An antibody Fv against a DsrE family protein

The target is a DsrE family protein from unclassified Thermoplasmatales, possibly one domain of a longer chain. Its largely helical site mixes acidic, basic and nonpolar side chains at close quarters. A binder must cover that surface while compensating the polar groups it takes away from water. All structures and changes in binding described here are computed by a model, and none is measured.

Target sequence: MTGRALIIISSGEEAREKAMTGIMYAVNAKKNNWLDDVRLMFFGPSEKLILSEDEEIRNSMEAIRKAGLVPTACKAIARNEDIEPKLIKNGVNVEFVGTTISNLIREGYSVLTF

Starting Fv: VH: QVQLQESGPGLVKPSETLSLTCSVSGGLSKFMLATWIRQPPGKGLEWVGYIIPQLFPDYNPSLKSRITISVAPSKNHFSLELTSMTAADTAVYYCARSSSSQPSAFGYWGQGTLVTVSS VL: DIVMTQSPVSLPVTPGEPASISCNSSQSLLDPFGQTRLDWYLQKPGQSPKLMIYLASNRFFGVPDRFSGSGSGTDFTLKISRVEAEDVGVYYCMQDLRDHDTFGPGTRVDIK

Modelled complex:
């Protein structure tokens, strides 16, 4: 039995601690091989949160990079908020995520949302 | 203003465990990179390992079996334990922290503390 | 692990003259996002190291503009356009590409 998770971070500044908890889990699970695969996605208000200049946010994005995670964000939201270039500059893969999420579910990924 | 200060014994007997603490006056956030670096007398810098609070630490592979790096129970401290000390572990031990403007680089350093392993 | 080397081991300098220090890595330091994960530190006599250059070419806060970094892939250079007496010390390159950091062996810069 393979353990594979898709971690979706939706919470933005309005629920910062919830977003940070999701990031903490994804990074720890990846670093310690708790699962066979970990996928990280920013889908919703979190797409703006991760662009904050706040020290905690900057450090959390670096922790994601050092763990070897390449997060994905939704292109539709990124375009609507005019933040797509900033997300790419911050190491976030930007794509239309509806089919990505659905395909991972069909592949048997467990989905956790934060 | 961020200031780091190492504390711990300056002399350790062979085979015993070194315990050092670093206090960080500017604080440690959940994802701030906190690191230990050592320098044997007359030699270069060696990365020992780091911890990002809330996450598991990463260690220098050559030392991994002997290291524990942790955040102290009181906020704003992180610690190093290095077991089975030998003369080869005699060094100045530095703690360091990343800066918010460049989180991957060590922008803040302690003054260093010399640890001597008596033979 | 990524092995870092530096040359020269010792670099005697005359104040006012340029100086150049090389650093080489055993593998590319280019991360998946196009950033070169190479930093430079200076340790002045009797002092703790201090950050000079990050991401190969960016000067850290307070570092004079006579210092510049360059290079990509596996070959890196730190240049001082006009050496001053305060620039003496040991220069270390460091890579932080992934979860294991490594320092180069250091280049000692001294006045002739």

Residues are numbered sequentially along each chain, without an antibody numbering scheme. Each step mutates the best design so far and is compared with it.

Step 1. Heavy-chain D58P replaces a CDR-H2 aspartate that forms a salt bridge with target K31. The variant scores below the starting design, which is kept. The model cannot place the variant with confidence, so its contacts are unknown. Proline removes the charge and constrains the backbone, and either effect could be responsible.

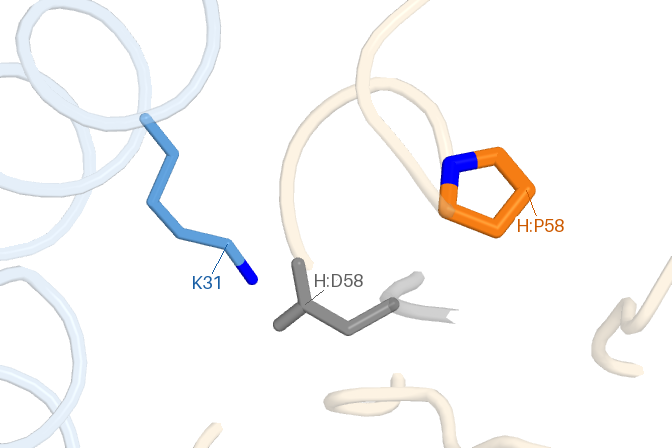
Heavy-chain D58P near target K31, with the variant laid onto the earlier pose; in the close-ups the old side chain is gray, the new one orange and target residues blue. Throughout, dashed lines are the polar contacts of just the one model drawn; the text counts only contacts that most of the models share.

Step 2. Heavy-chain R97H alters a CDR-H3 arginine paired with target E55. Predicted affinity is essentially unchanged, and the mutation is not adopted. The shorter, mostly neutral histidine makes no lasting contact, and heavy-chain P103 loses touch with target N59. The salt bridge seems to contribute little, perhaps because water solvates the separated charges about as well.

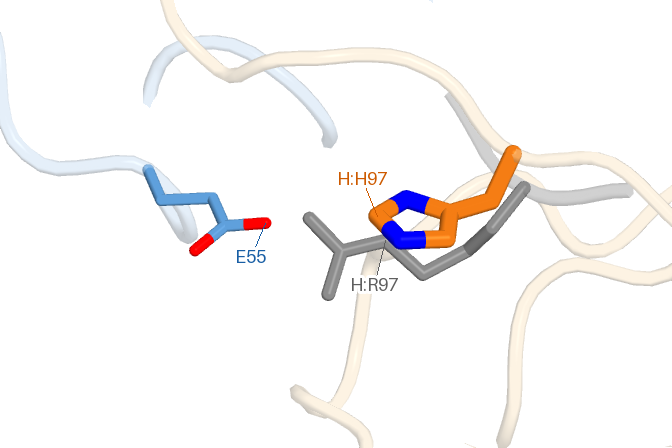
Heavy-chain R97H beside target E55.

Step 3. Heavy-chain Y50Q exchanges a CDR-H2 ring that rests against target K66 for an amide. The variant scores level with the starting design, so tyrosine stays. Glutamine only grazes K66, which suggests that this packing is worth little in the starting interface.

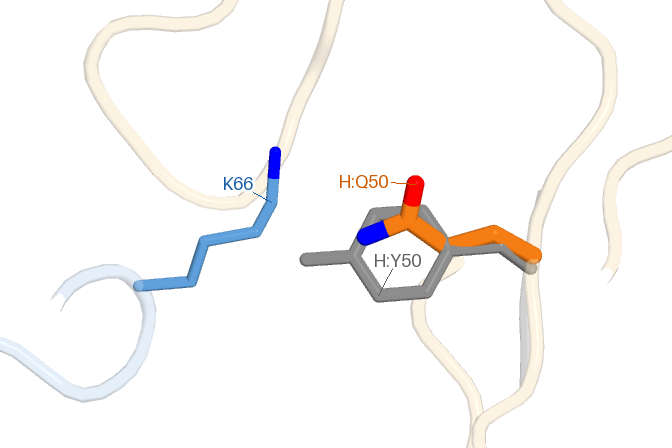
Heavy-chain Y50Q beside target K66.

Step 4. Heavy-chain I52W enlarges a CDR-H2 residue that packs against target A63. Predicted affinity is higher, and this becomes the best design so far. Tryptophan keeps A63 and extends to target N59 and E62, while heavy-chain Y50 gains a hydrogen bond to target K66. Alanine leaves room on a helix face, and the broad indole probably fills it while reaching the neighboring turn.

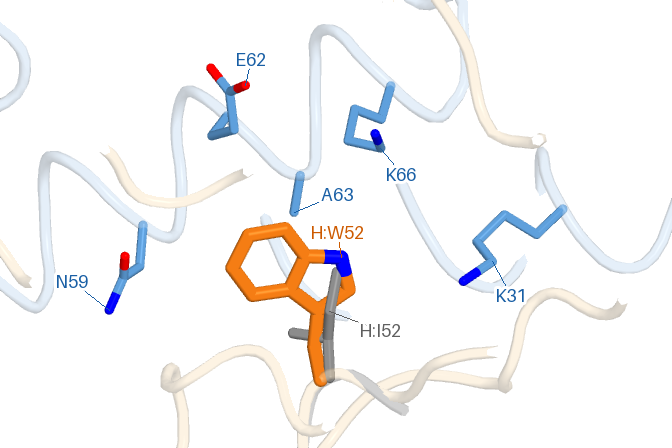
Heavy-chain I52W among target K31, N59, E62, A63 and K66.

Step 5. Heavy-chain K30R changes a CDR-H1 lysine that now bridges to target E17 and E56. The two designs score alike, and lysine remains. Arginine preserves the salt bridges and adds packing on target M20 and M24. Heavy-chain F31 also gains packing, but heavy-chain F56 loses a backbone hydrogen bond to target K31. These changes may offset one another, with either cation serving equally well.

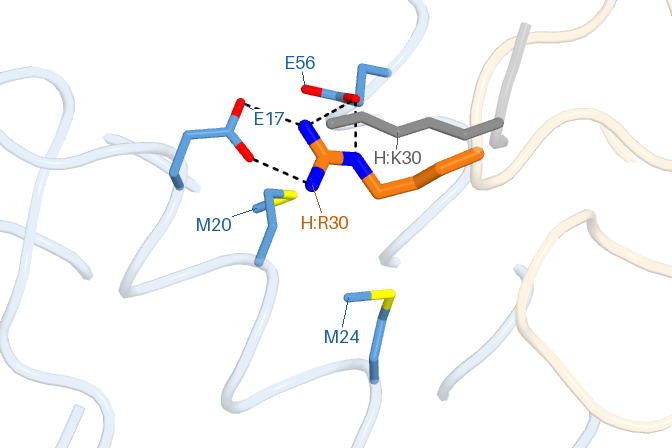
Heavy-chain K30R with target E17, M20, M24 and E56.

Step 6. Light-chain F33Y adds a hydroxyl to a CDR-L1 ring lying on target G91. Predicted affinity holds steady, and phenylalanine is retained. Tyrosine packs on target R65, N90 and G91 and hydrogen-bonds to the N90 backbone, while the bond from heavy-chain Y50 to target K66 disappears. A new hydrogen bond often just replaces one to water, which may be the case here.

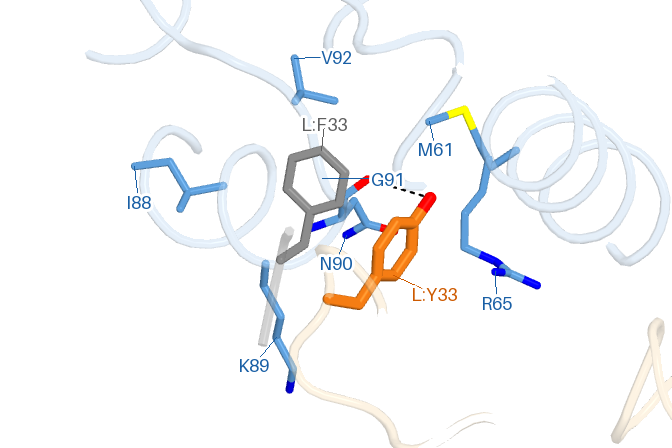
Light-chain F33Y with target R65, N90, G91 and their neighbors.

Step 7. Heavy-chain L28S shrinks a CDR-H1 residue with no persistent target contact. The variant scores neither above nor below the best design so far and is set aside. Serine also stays clear of the target. Nearby, heavy-chain M32 gains packing on target E55, while heavy-chain K30 and F31 lose target E17 and N59, respectively. The loop appears to adjust at no net cost.

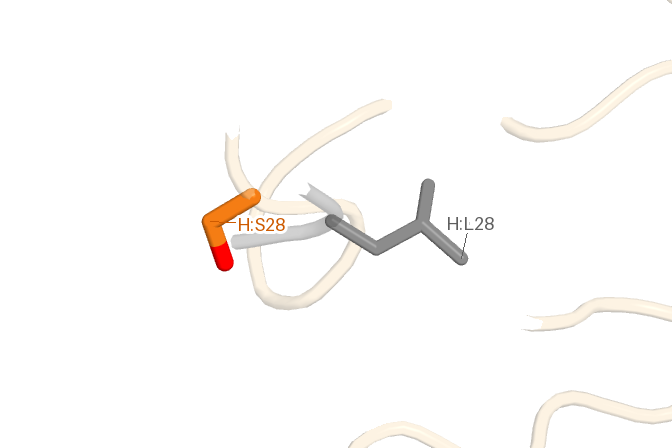
Heavy-chain L28S, with the old binder laid onto the new pose and no target residue near enough to draw.

Step 8. Heavy-chain L55F puts a ring in place of a CDR-H2 leucine that touches target M24, V27 and N28. Predicted affinity is much higher, and the mutation joins heavy-chain I52W. Phenylalanine contacts target I23, M24, V27, S60 and A63, a mostly nonpolar patch spanning two helices. Fuller burial of that patch is the likely benefit. The surroundings shift too: heavy-chain W52 and S29 gain hydrogen bonds to target N59 and E55, respectively, and heavy-chain K30 loses its bridge to target E17.

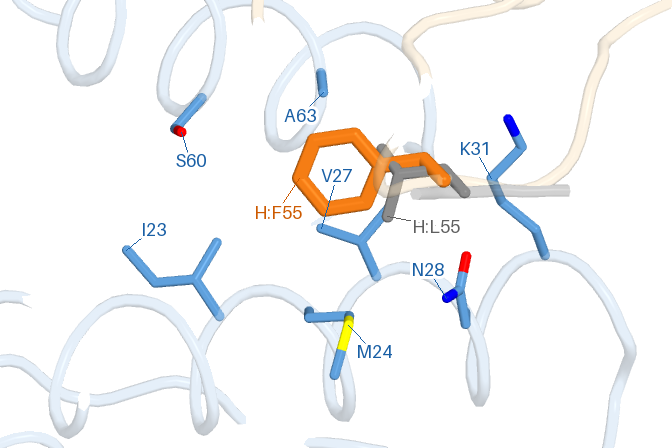
Heavy-chain L55F among target I23, M24, V27, N28, K31, S60 and A63.

Step 9. Heavy-chain W52Y replaces the indole that now hydrogen-bonds to target N59 and packs on N59, E62, A63 and K66. The variant scores far below the best design so far, and tryptophan stays. Tyrosine packs only on N59 and A63, without the hydrogen bond, and heavy-chain S104 loses its bond to target E62. Aromatic character alone seems insufficient; the indole's breadth and the placement of its NH probably both matter.

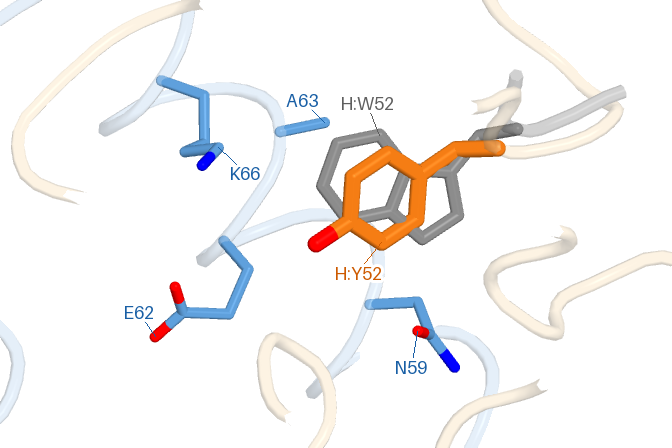
Heavy-chain W52Y with target N59, E62, A63 and K66.

Step 10. Heavy-chain P57M changes a CDR-H2 proline that merely brushes target K31. Predicted affinity is lower, so proline is kept. Methionine makes no closer contact, but the loop's other interactions rearrange. Heavy-chain F55 gives up target I23 for contacts with N28 and N59, and heavy-chain Y50 and W52 lose their hydrogen bonds. Proline may help by holding these rings in position.

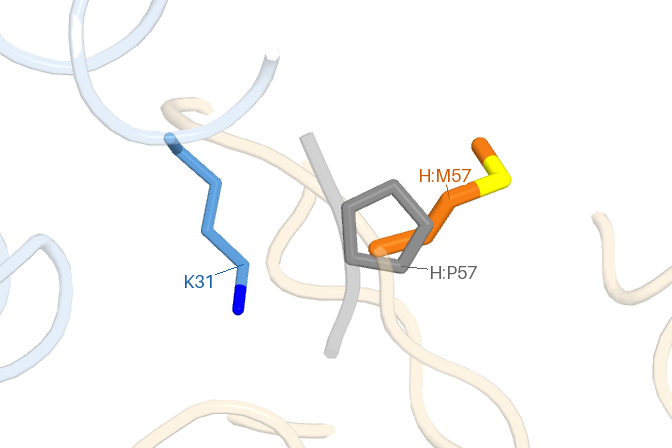
Heavy-chain P57M near target K31.

Step 11. Light-chain D101L replaces a CDR-L3 aspartate that forms a salt bridge with target K66. This variant scores far below the best design so far and is dropped. Leucine hardly reaches K66, and heavy-chain Y50 and W52 lose their hydrogen bonds. Light-chain D96 pairs with K66 instead, and light-chain D31 with target R65, without making up the loss. The position of the carboxylate therefore seems to matter as well as its charge.

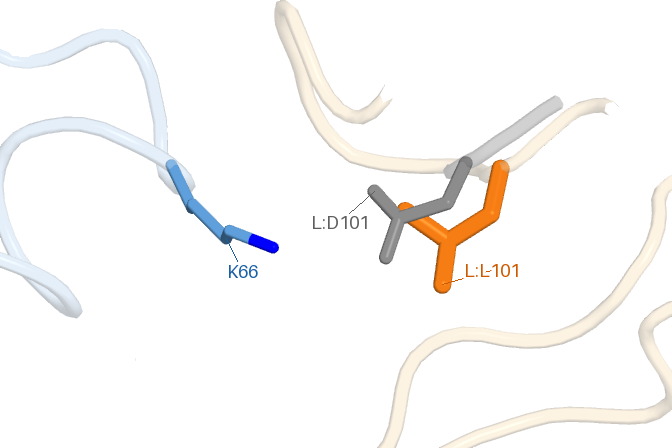
Light-chain D101L beside target K66.

Step 12. Heavy-chain F31A removes a CDR-H1 ring that packs on target E55 and E56. Predicted affinity is lower, and phenylalanine remains. Alanine still touches both glutamates and adds packing and a backbone hydrogen bond with target N59, although heavy-chain S29 loses its bond to E55. The contacts alone do not clearly explain the decline; a methyl group may simply bury too little surface.

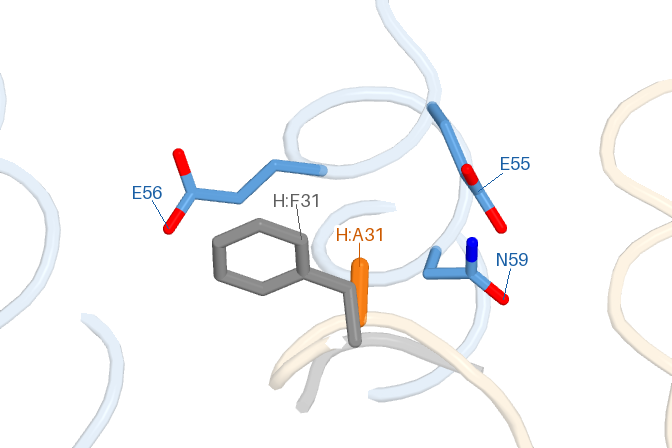
Heavy-chain F31A with target E55, E56 and N59.

Step 13. Light-chain D96N neutralizes a CDR-L3 aspartate that lies near target E62 and makes a backbone hydrogen bond with target R65. The variant scores above the best design so far and takes its place. Asparagine keeps the R65 bond and adds a backbone hydrogen bond with target K66. An amide of nearly the same shape probably relieves repulsion from E62 while preserving the local fit.

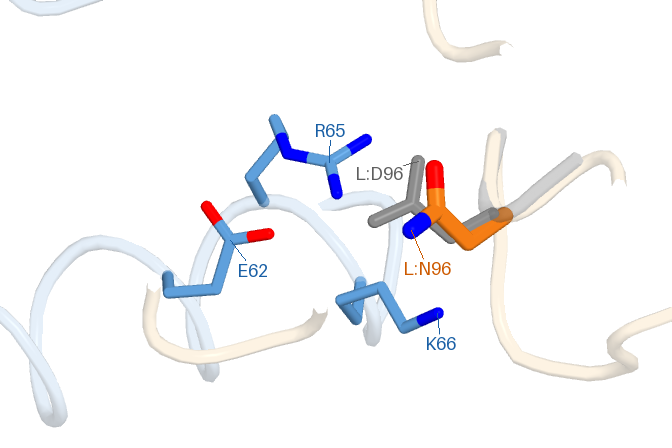
Light-chain D96N with target E62, R65 and K66.

Step 14. Light-chain D101F substitutes a ring for the aspartate paired with target K66. Predicted affinity is much lower, and aspartate stays. No reliable pose emerges, so new contacts cannot be assigned. Taken with the leucine variant, the result suggests that nonpolar bulk cannot stand in for this charge pair.

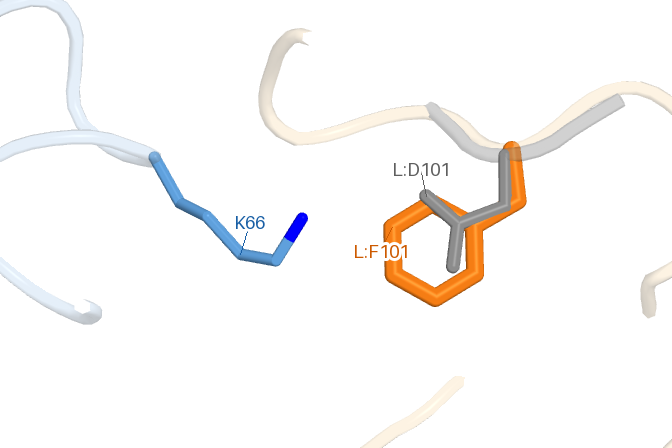
Light-chain D101F near target K66.

Step 15. Heavy-chain S100D adds a charge to a CDR-H3 residue that makes a backbone hydrogen bond with target R58. Predicted affinity stays about the same, and serine is kept. The bond survives, but the carboxylate sits near target E55 and forms no salt bridge with R58. Because the bond involves backbone, it may depend little on the side chain, and water may screen the like charges.

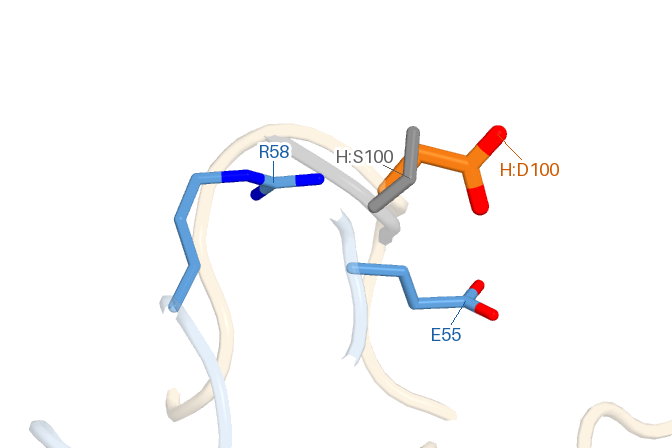
Heavy-chain S100D with target E55 and R58.

Step 16. Light-chain F33Y returns in the current background, where phenylalanine packs on target R65, V70 and G91. The variant scores on a par with the best design so far and is not adopted. Tyrosine keeps R65 and G91 but loses V70, and heavy-chain S100 loses its bond to target R58. The hydroxyl appears to offer no net benefit in either background.

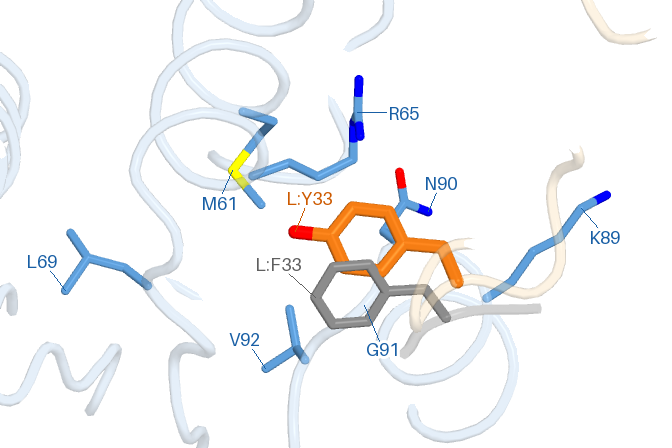
Light-chain F33Y with target R65, G91 and surrounding residues.

The best design overall carries heavy-chain I52W/L55F and light-chain D96N. Its predicted affinity is much higher than that of the starting Fv, and its interface is modelled with confidence.

Final Fv: VH: QVQLQESGPGLVKPSETLSLTCSVSGGLSKFMLATWIRQPPGKGLEWVGYIWPQFFPDYNPSLKSRITISVAPSKNHFSLELTSMTAADTAVYYCARSSSSQPSAFGYWGQGTLVTVSS VL: DIVMTQSPVSLPVTPGEPASISCNSSQSLLDPFGQTRLDWYLQKPGQSPKLMIYLASNRFFGVPDRFSGSGSGTDFTLKISRVEAEDVGVYYCMQNLRDHDTFGPGTRVDIK

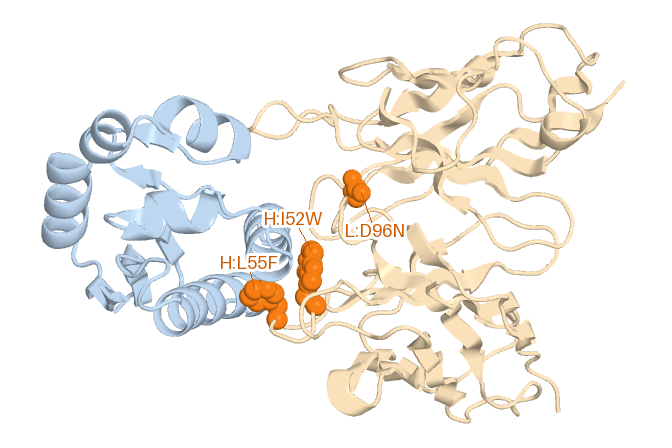
The final complex, with the target pale blue, the binder pale orange and side chains that differ from the start as orange spheres.

Against this target, the predictions favor large rings fitted to the helices: phenylalanine at heavy-chain 55 on the patch around target I23, M24 and V27, and tryptophan at heavy-chain 52 along target N59, E62, A63 and K66. They also favor keeping phenylalanine at heavy-chain 31 and proline at heavy-chain 57. Target K66 is best served by aspartate at light-chain 101, and light-chain 96, close to target E62, by a neutral amide. Aspartate at heavy-chain 58, opposite target K31, is worth retaining, though only proline is compared with it.

The changes to avoid, by these predictions, are smaller side chains at heavy-chain 31, 52 or 55, loss of the heavy-chain 57 proline, nonpolar residues at light-chain 101 and an acid at light-chain 96. The substitutions tried at heavy-chain 28, 30, 50, 97 and 100 and light-chain 33 make little computed difference, even where they add contacts.